Client: The target is a resolvase/invertase-type recombinase catalytic domain-containing protein from Cunninghamellaceae.

Its sequence is: MSRPMTTVGYARKSPGKERFDARCSLLRKLVKRLEDRGLCTKVFISPSSQSDEPIMLRDEKKDNSMFLASISSCMGDMKNFRAMLNKKFKPVRLVVIDYAGLSTEPNDVRGFFRQYPQIKELVIDHGLTFEVIDRGDLLDNDDVLSRFDCRTSPKHRSA

The starting minibinder is: MKSTEDNIEKFKFNKKLFKKVMKKWKKSGGKDPIIREVLMMLLLRMMALLAAIEAQEAEEDRR

Modelled complex:
Amino acid sequence: MSRPMTTVGYARKSPGKERFDARCSLLRKLVKRLEDRGLCTKVFISPSSQSDEPIMLRDEKKDNSMFLASISSCMGDMKNFRAMLNKKFKPVRLVVIDYAGLSTEPNDVRGFFRQYPQIKELVIDHGLTFEVIDRGDLLDNDDVLSRFDCRTSPKHRSA
Amino acid sequence: MKSTEDNIEKFKFNKKLFKKVMKKWKKSGGKDPIIREVLMMLLLRMMALLAAIEAQEAEEDRR
């Protein structure tokens, strides 16, 4: 409240075989969810990136112009988000959908937050709940960071 | 709540996209119907953004 932060949404979708229009429809749903639930005023997307692709390499060698043009409220892909962060130093609250919506590689998450000090908070939309993680915890607390390695987390059945 | 500045920023971004997609359309020989549809969506969106900006500026002038 007392800090003027820009609330920025980011979503990614893994590569897939669906038709162009079907993939655009799925991406529009992610963008709308970030706008409506996360109250994001700017949204960026990676239309075809694996959750374990290094965050800072996403979209670097891709032409996403057709996907980006098809989604009315989107401000670009990861290249554009990083360009904004390099030009503007206003504090950012980053909102993603689930841990895998950002990354399943904890070291990539930590490296991303080290690279961009203006990202002060990470908000995870879990559907029923929101999780707010302070940048300090991402940098210093390995237990918090390990949550992003969700594909290798032990599965257990409570007995 | 979209500010006038937010709408201007969106317009500039979509104008850059239009230039990129126009190049793709020319390379296709002007025959790819998916690219044509995307160009039409961009044009309509840019027109709507300009109308929104003009309305916001007129409202600001009345205040």

Consultant: All the structures and binding outcomes here are computed predictions, not laboratory measurements.

Client: Does the binder substitution I34L favour binding or disfavour it?

Consultant: Neither, the predictions suggest. I34, in helix 2, rests against the target's F20. Leucine, similarly sized and hydrophobic, keeps that contact and also reaches target M66, without clear benefit. The starting design remains our baseline.

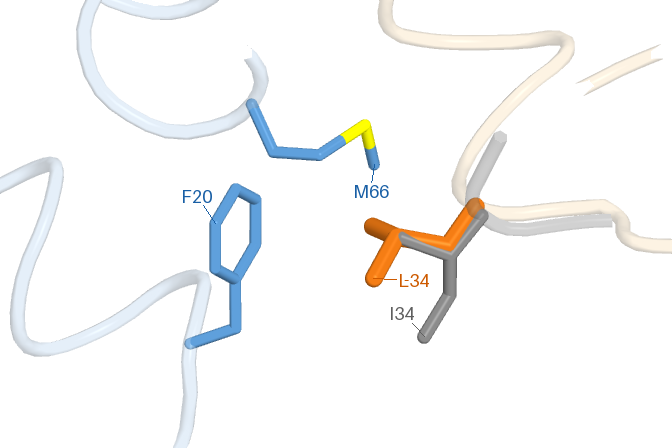
I34L beside target F20 and M66, with the old side chain gray, the new one orange and target residues blue. Dashes in these pictures mark polar contacts in a single prediction; the text follows the consensus of the predictions, so the two can differ.

Client: Do K24M, D32S and I35L together hurt binding?

Consultant: Yes, predicted binding suffers badly. In the baseline, K24 in helix 1 forms a salt bridge with target D63, both K24 and I35 touch target M66, and the loop residue D32 has no lasting contact. Methionine cannot keep that bridge, but this design has no reliable placement, and no single substitution can be blamed from it.

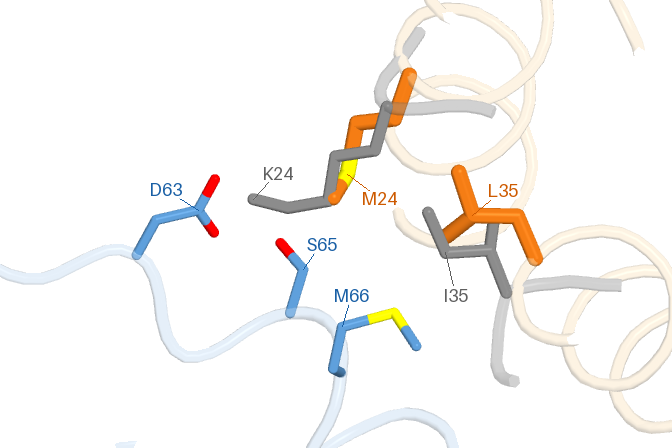
K24M and I35L with target D63, S65 and M66.

Client: Do F13L, V38A and R45F weaken or strengthen binding?

Consultant: They weaken it sharply in the model, leaving the pose uncertain. Originally F13 lies against target M75 and G76, V38 meets target F20 and M66, and R45 hydrogen-bonds to the backbone of target A69. Shrinking two hydrophobic side chains and removing a hydrogen-bond donor could all contribute.

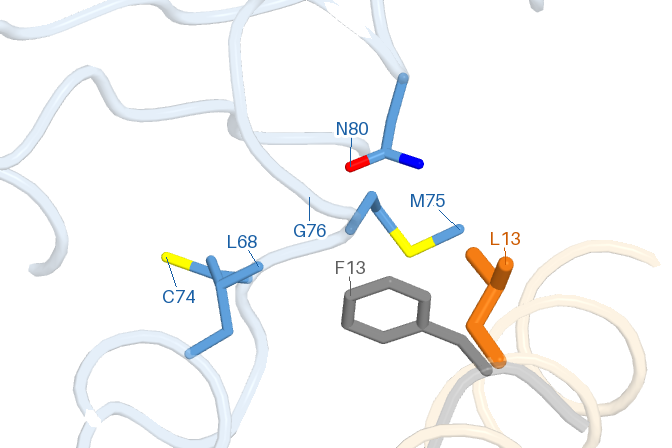
F13L with target L68, C74, M75, G76 and N80.

Client: Do E9Q, L42P and R45I favour binding or disfavour it?

Consultant: They strongly disfavour predicted binding, and no dependable pose emerges. Glutamine lacks the charge that pairs E9 with target K42 and K88, and isoleucine cannot replace R45's hydrogen bond. Proline may also distort helix 2 where L42 meets target A69.

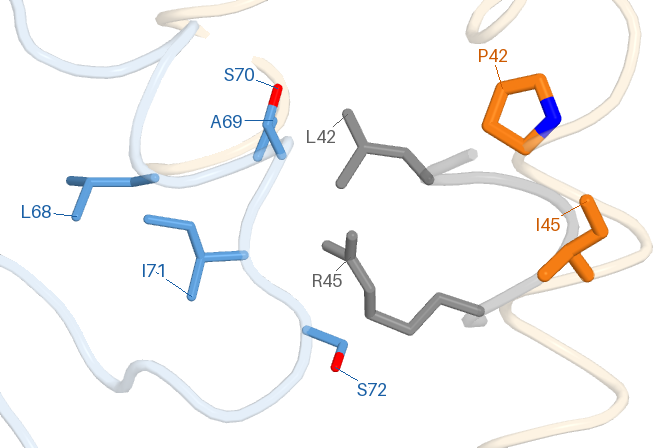
R45I and L42P laid onto the baseline's pose, near target A69, S70 and S72.

Client: Does I35L alone hurt binding?

Consultant: Yes, severely, by prediction. I35 in helix 2 sits against target M66, and with leucine the binder cannot be placed reliably. The two side chains differ only in branching, so shape probably matters here. This substitution might also suffice to explain the earlier loss with K24M and D32S.

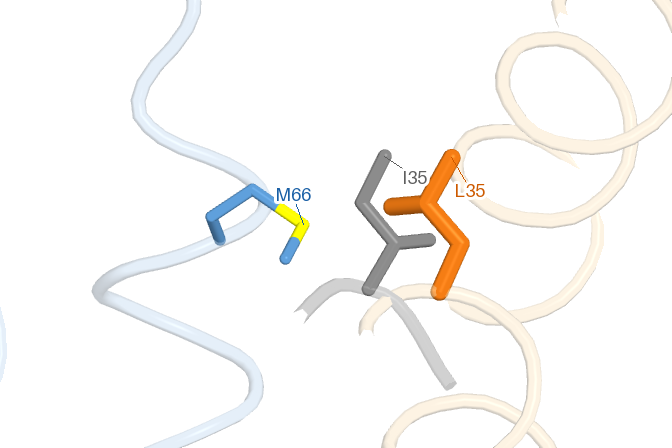
I35L with target M66.

Client: Do E9L, F13E and L17R weaken or strengthen binding?

Consultant: They are expected to weaken it greatly. Helix 1 gives up E9's salt bridges, while charges replace F13, beside target M75, and L17, against target S65, L68 and A69. Burying charge is a plausible cost, though the new pose is too uncertain to tell.

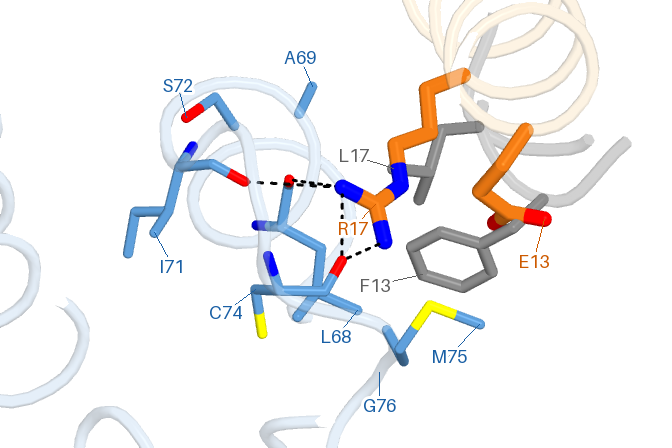
L17R and F13E with target L68, A69, M75 and G76.

Client: Do E9M, V21F and R45M favour binding or disfavour it?

Consultant: They heavily disfavour modelled binding, with no trustworthy pose. The methionines can supply neither E9's salt bridges nor R45's hydrogen bond, and phenylalanine may crowd the spot where V21 meets target S65 and M66. These effects cannot be separated.

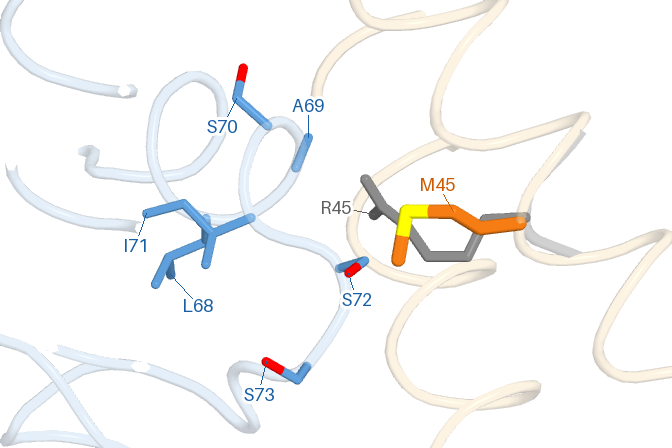
R45M laid onto the baseline's pose, near target A69, S72 and S73.

Client: Does K2R hurt binding?

Consultant: Yes, it lowers predicted binding. K2, in the binder's opening loop, has no stable partner, and arginine only grazes target E35 and S73. Those contacts do not explain the decline.

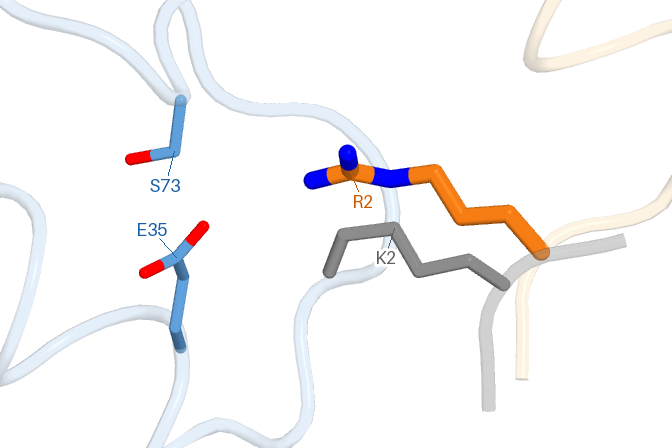
K2R with target E35 and S73.

Client: Does A48T weaken or strengthen binding?

Consultant: It weakens computed binding. Neither residue at this helix 2 position holds a target contact, although binder V38 gains one with target A69. The contacts offer no explanation, but threonine's poorer fit to helices might.

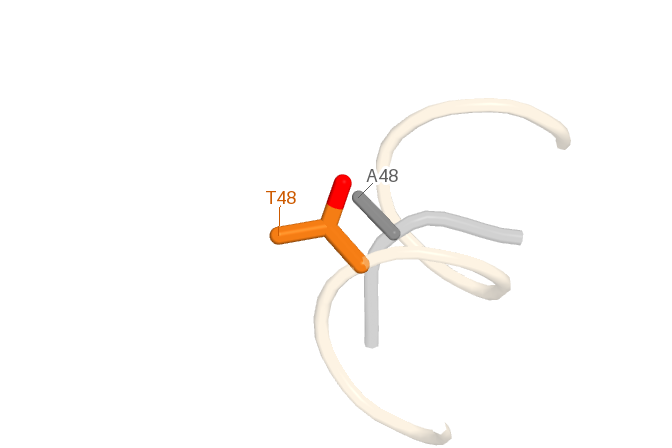
A48T, with no target residue close enough to draw.

Client: Do D6E, M41L and R45A favour binding or disfavour it?

Consultant: They markedly disfavour it in the predictions, and the pose is unresolved. In the baseline, D6 brushes target K42, M41 leans on target S70, and R45 engages target A69 and S72. Alanine cannot reach as arginine does, but the other substitutions may share the blame.

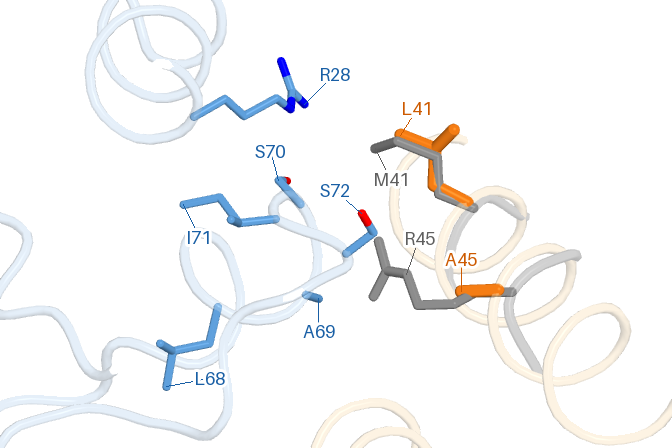
R45A and M41L laid onto the baseline's pose, near target R28, A69, S70 and S72.

Client: Does F13K hurt binding?

Consultant: Yes, the predicted loss is large, and the binder finds no convincing position. F13's ring covers target M75 and G76. Glycine leaves its backbone accessible to a flat ring, which flexible, charged lysine probably replaces poorly.

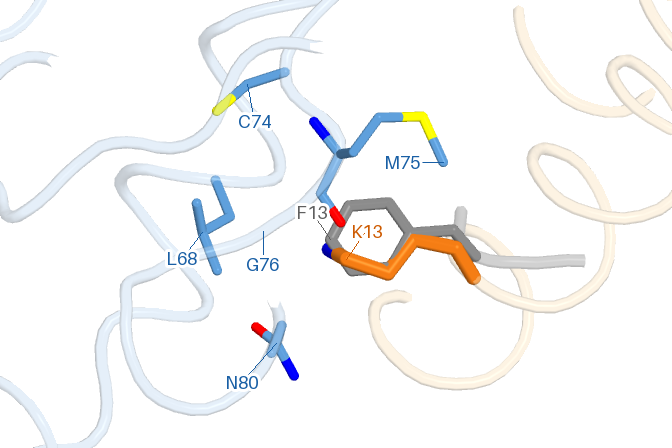
F13K with target L68, C74, M75, G76 and N80.

Client: Does L42R weaken or strengthen binding?

Consultant: It greatly weakens modelled binding. Arginine keeps leucine's contact with target A69 and adds a hydrogen bond to its backbone. However, binder R45 loses its own bond there and its contact with target S72, while binder V38 leaves target F20. The new bond seems to come at its neighbours' expense.

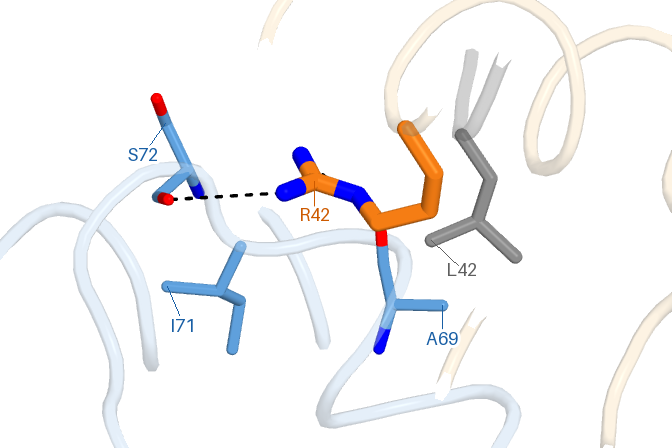
L42R with target A69, I71 and S72.

Client: Does K24N favour binding or disfavour it?

Consultant: It strongly disfavours predicted binding, leaving the placement in doubt. Lysine offers a charge to target D63 and a long hydrocarbon stem to target M66. Short, neutral asparagine probably serves neither role.

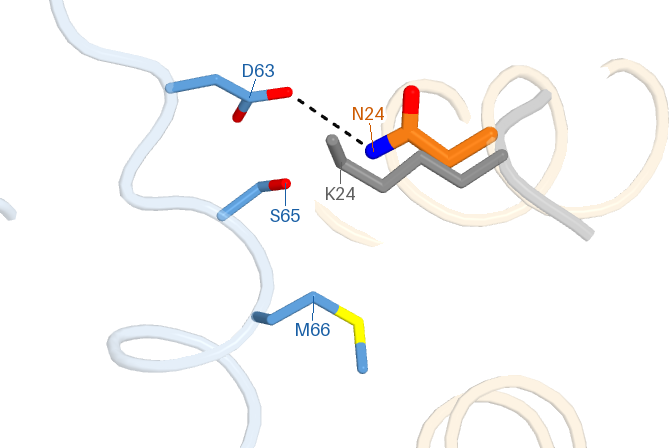
K24N with target D63, S65 and M66.

Client: Does L42V hurt binding?

Consultant: No, it is predicted to help. Valine still touches target A69, and binder V38 now reaches that residue too. A compact side chain may let helix 2 settle better, though the added contact also appears with A48T and L42R, so it cannot be the whole explanation. L42V is the first substitution carried into the baseline.

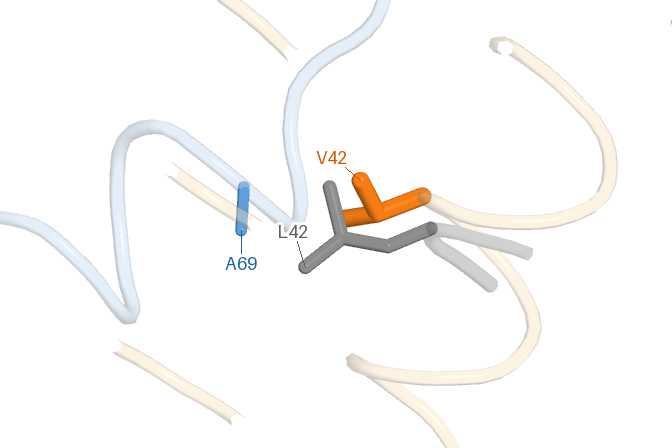
L42V with target A69.

Client: Does D6E weaken or strengthen that baseline's binding?

Consultant: It weakens it in the model. This helix 1 position trades a glancing contact with target K42 for an equally faint one with target T41. The charge is unchanged, so the extra length may be responsible.

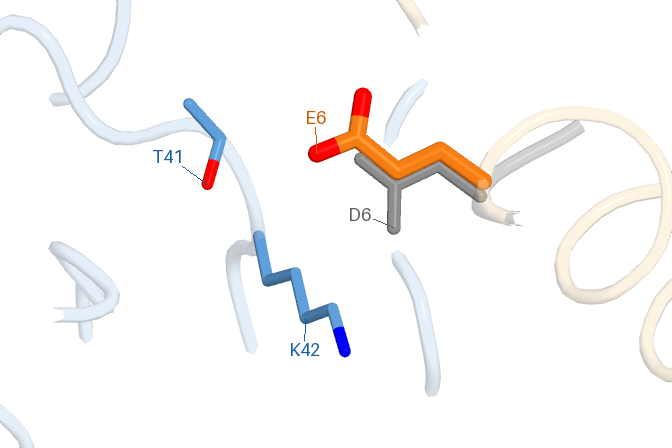
D6E with target T41 and K42.

Client: Do K2R, K10L and V38L favour binding or disfavour it?

Consultant: They favour predicted binding. L10 keeps lysine's contact with target M75 and adds S73, while L38 retains target F20, M66 and A69 and adds S70. R2 only skims target E35 and S73. Elsewhere, binder D6 gains a salt bridge with target K42, and binder V21 loses target M66. Fuller hydrophobic packing is a plausible cause, since K2R alone is unfavourable in the starting design, but neither leucine is tested separately. All three join the baseline.

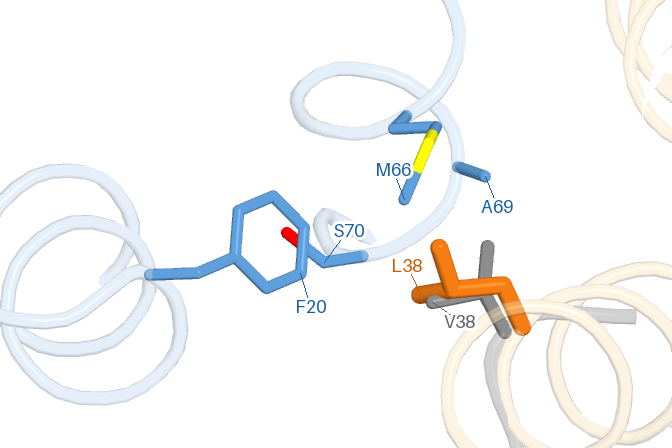
V38L with target F20, M66, A69 and S70.

Client: Do L10N, F13V and N14K hurt binding?

Consultant: Yes, computed binding falls steeply. N10 and V13 still touch target M75 but lose target S73 and G76, respectively. K14 hydrogen-bonds to the backbone of target S72 and C74, whereas N14 has no steady partner. Meanwhile, binder I34 loses target F20, and binder R45 loses its bond to target A69. The new bonds apparently fail to compensate, and the baseline stands.

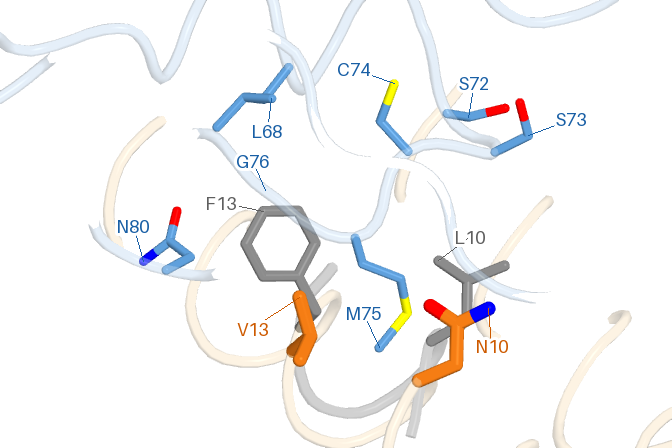
F13V and L10N with target S72, S73, C74, M75 and G76.

Client: Which design comes out best overall?

Consultant: The one carrying K2R, K10L, V38L and L42V. It is predicted to bind far better than the start, with a confidently modelled interface.

Its sequence is: MRSTEDNIELFKFNKKLFKKVMKKWKKSGGKDPIIRELLMMVLLRMMALLAAIEAQEAEEDRR

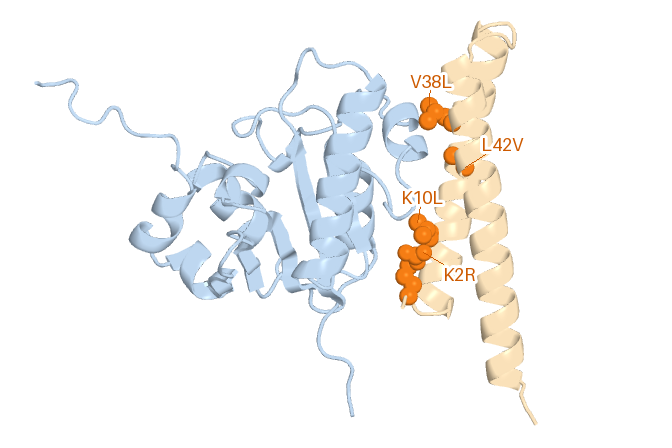
The whole final complex, with the target pale blue, the binder pale orange and side chains that differ from the start as orange spheres.

Client: What does this target want from a binder?

Consultant: The predictions favour two helices laying hydrophobic side chains along the target's stretch from S65 to G76 and against its F20. On binder helix 1, that means an aromatic F13 over target M75 and G76, probably with leucines at 10 and 17. On helix 2, it means isoleucine at 35 against target M66, compact valine at 42 against target A69, and probably leucine at 38. Position 34 accepts isoleucine or leucine.

Around that core, they favour binder K24 pairing with target D63, binder D6 with target K42, and binder E9 with target K42 and K88. Binder R45 hydrogen-bonds to the backbone of target A69 and S72. Support for E9, L17, V21, M41 and R45 is less direct, because these binder residues change only in combinations.

The predictions argue against putting charge at binder positions 13 or 42, shortening K24, lengthening D6 or changing the branching at 35. They also warn against adding a hydrogen bond at the cost of the contacts around it.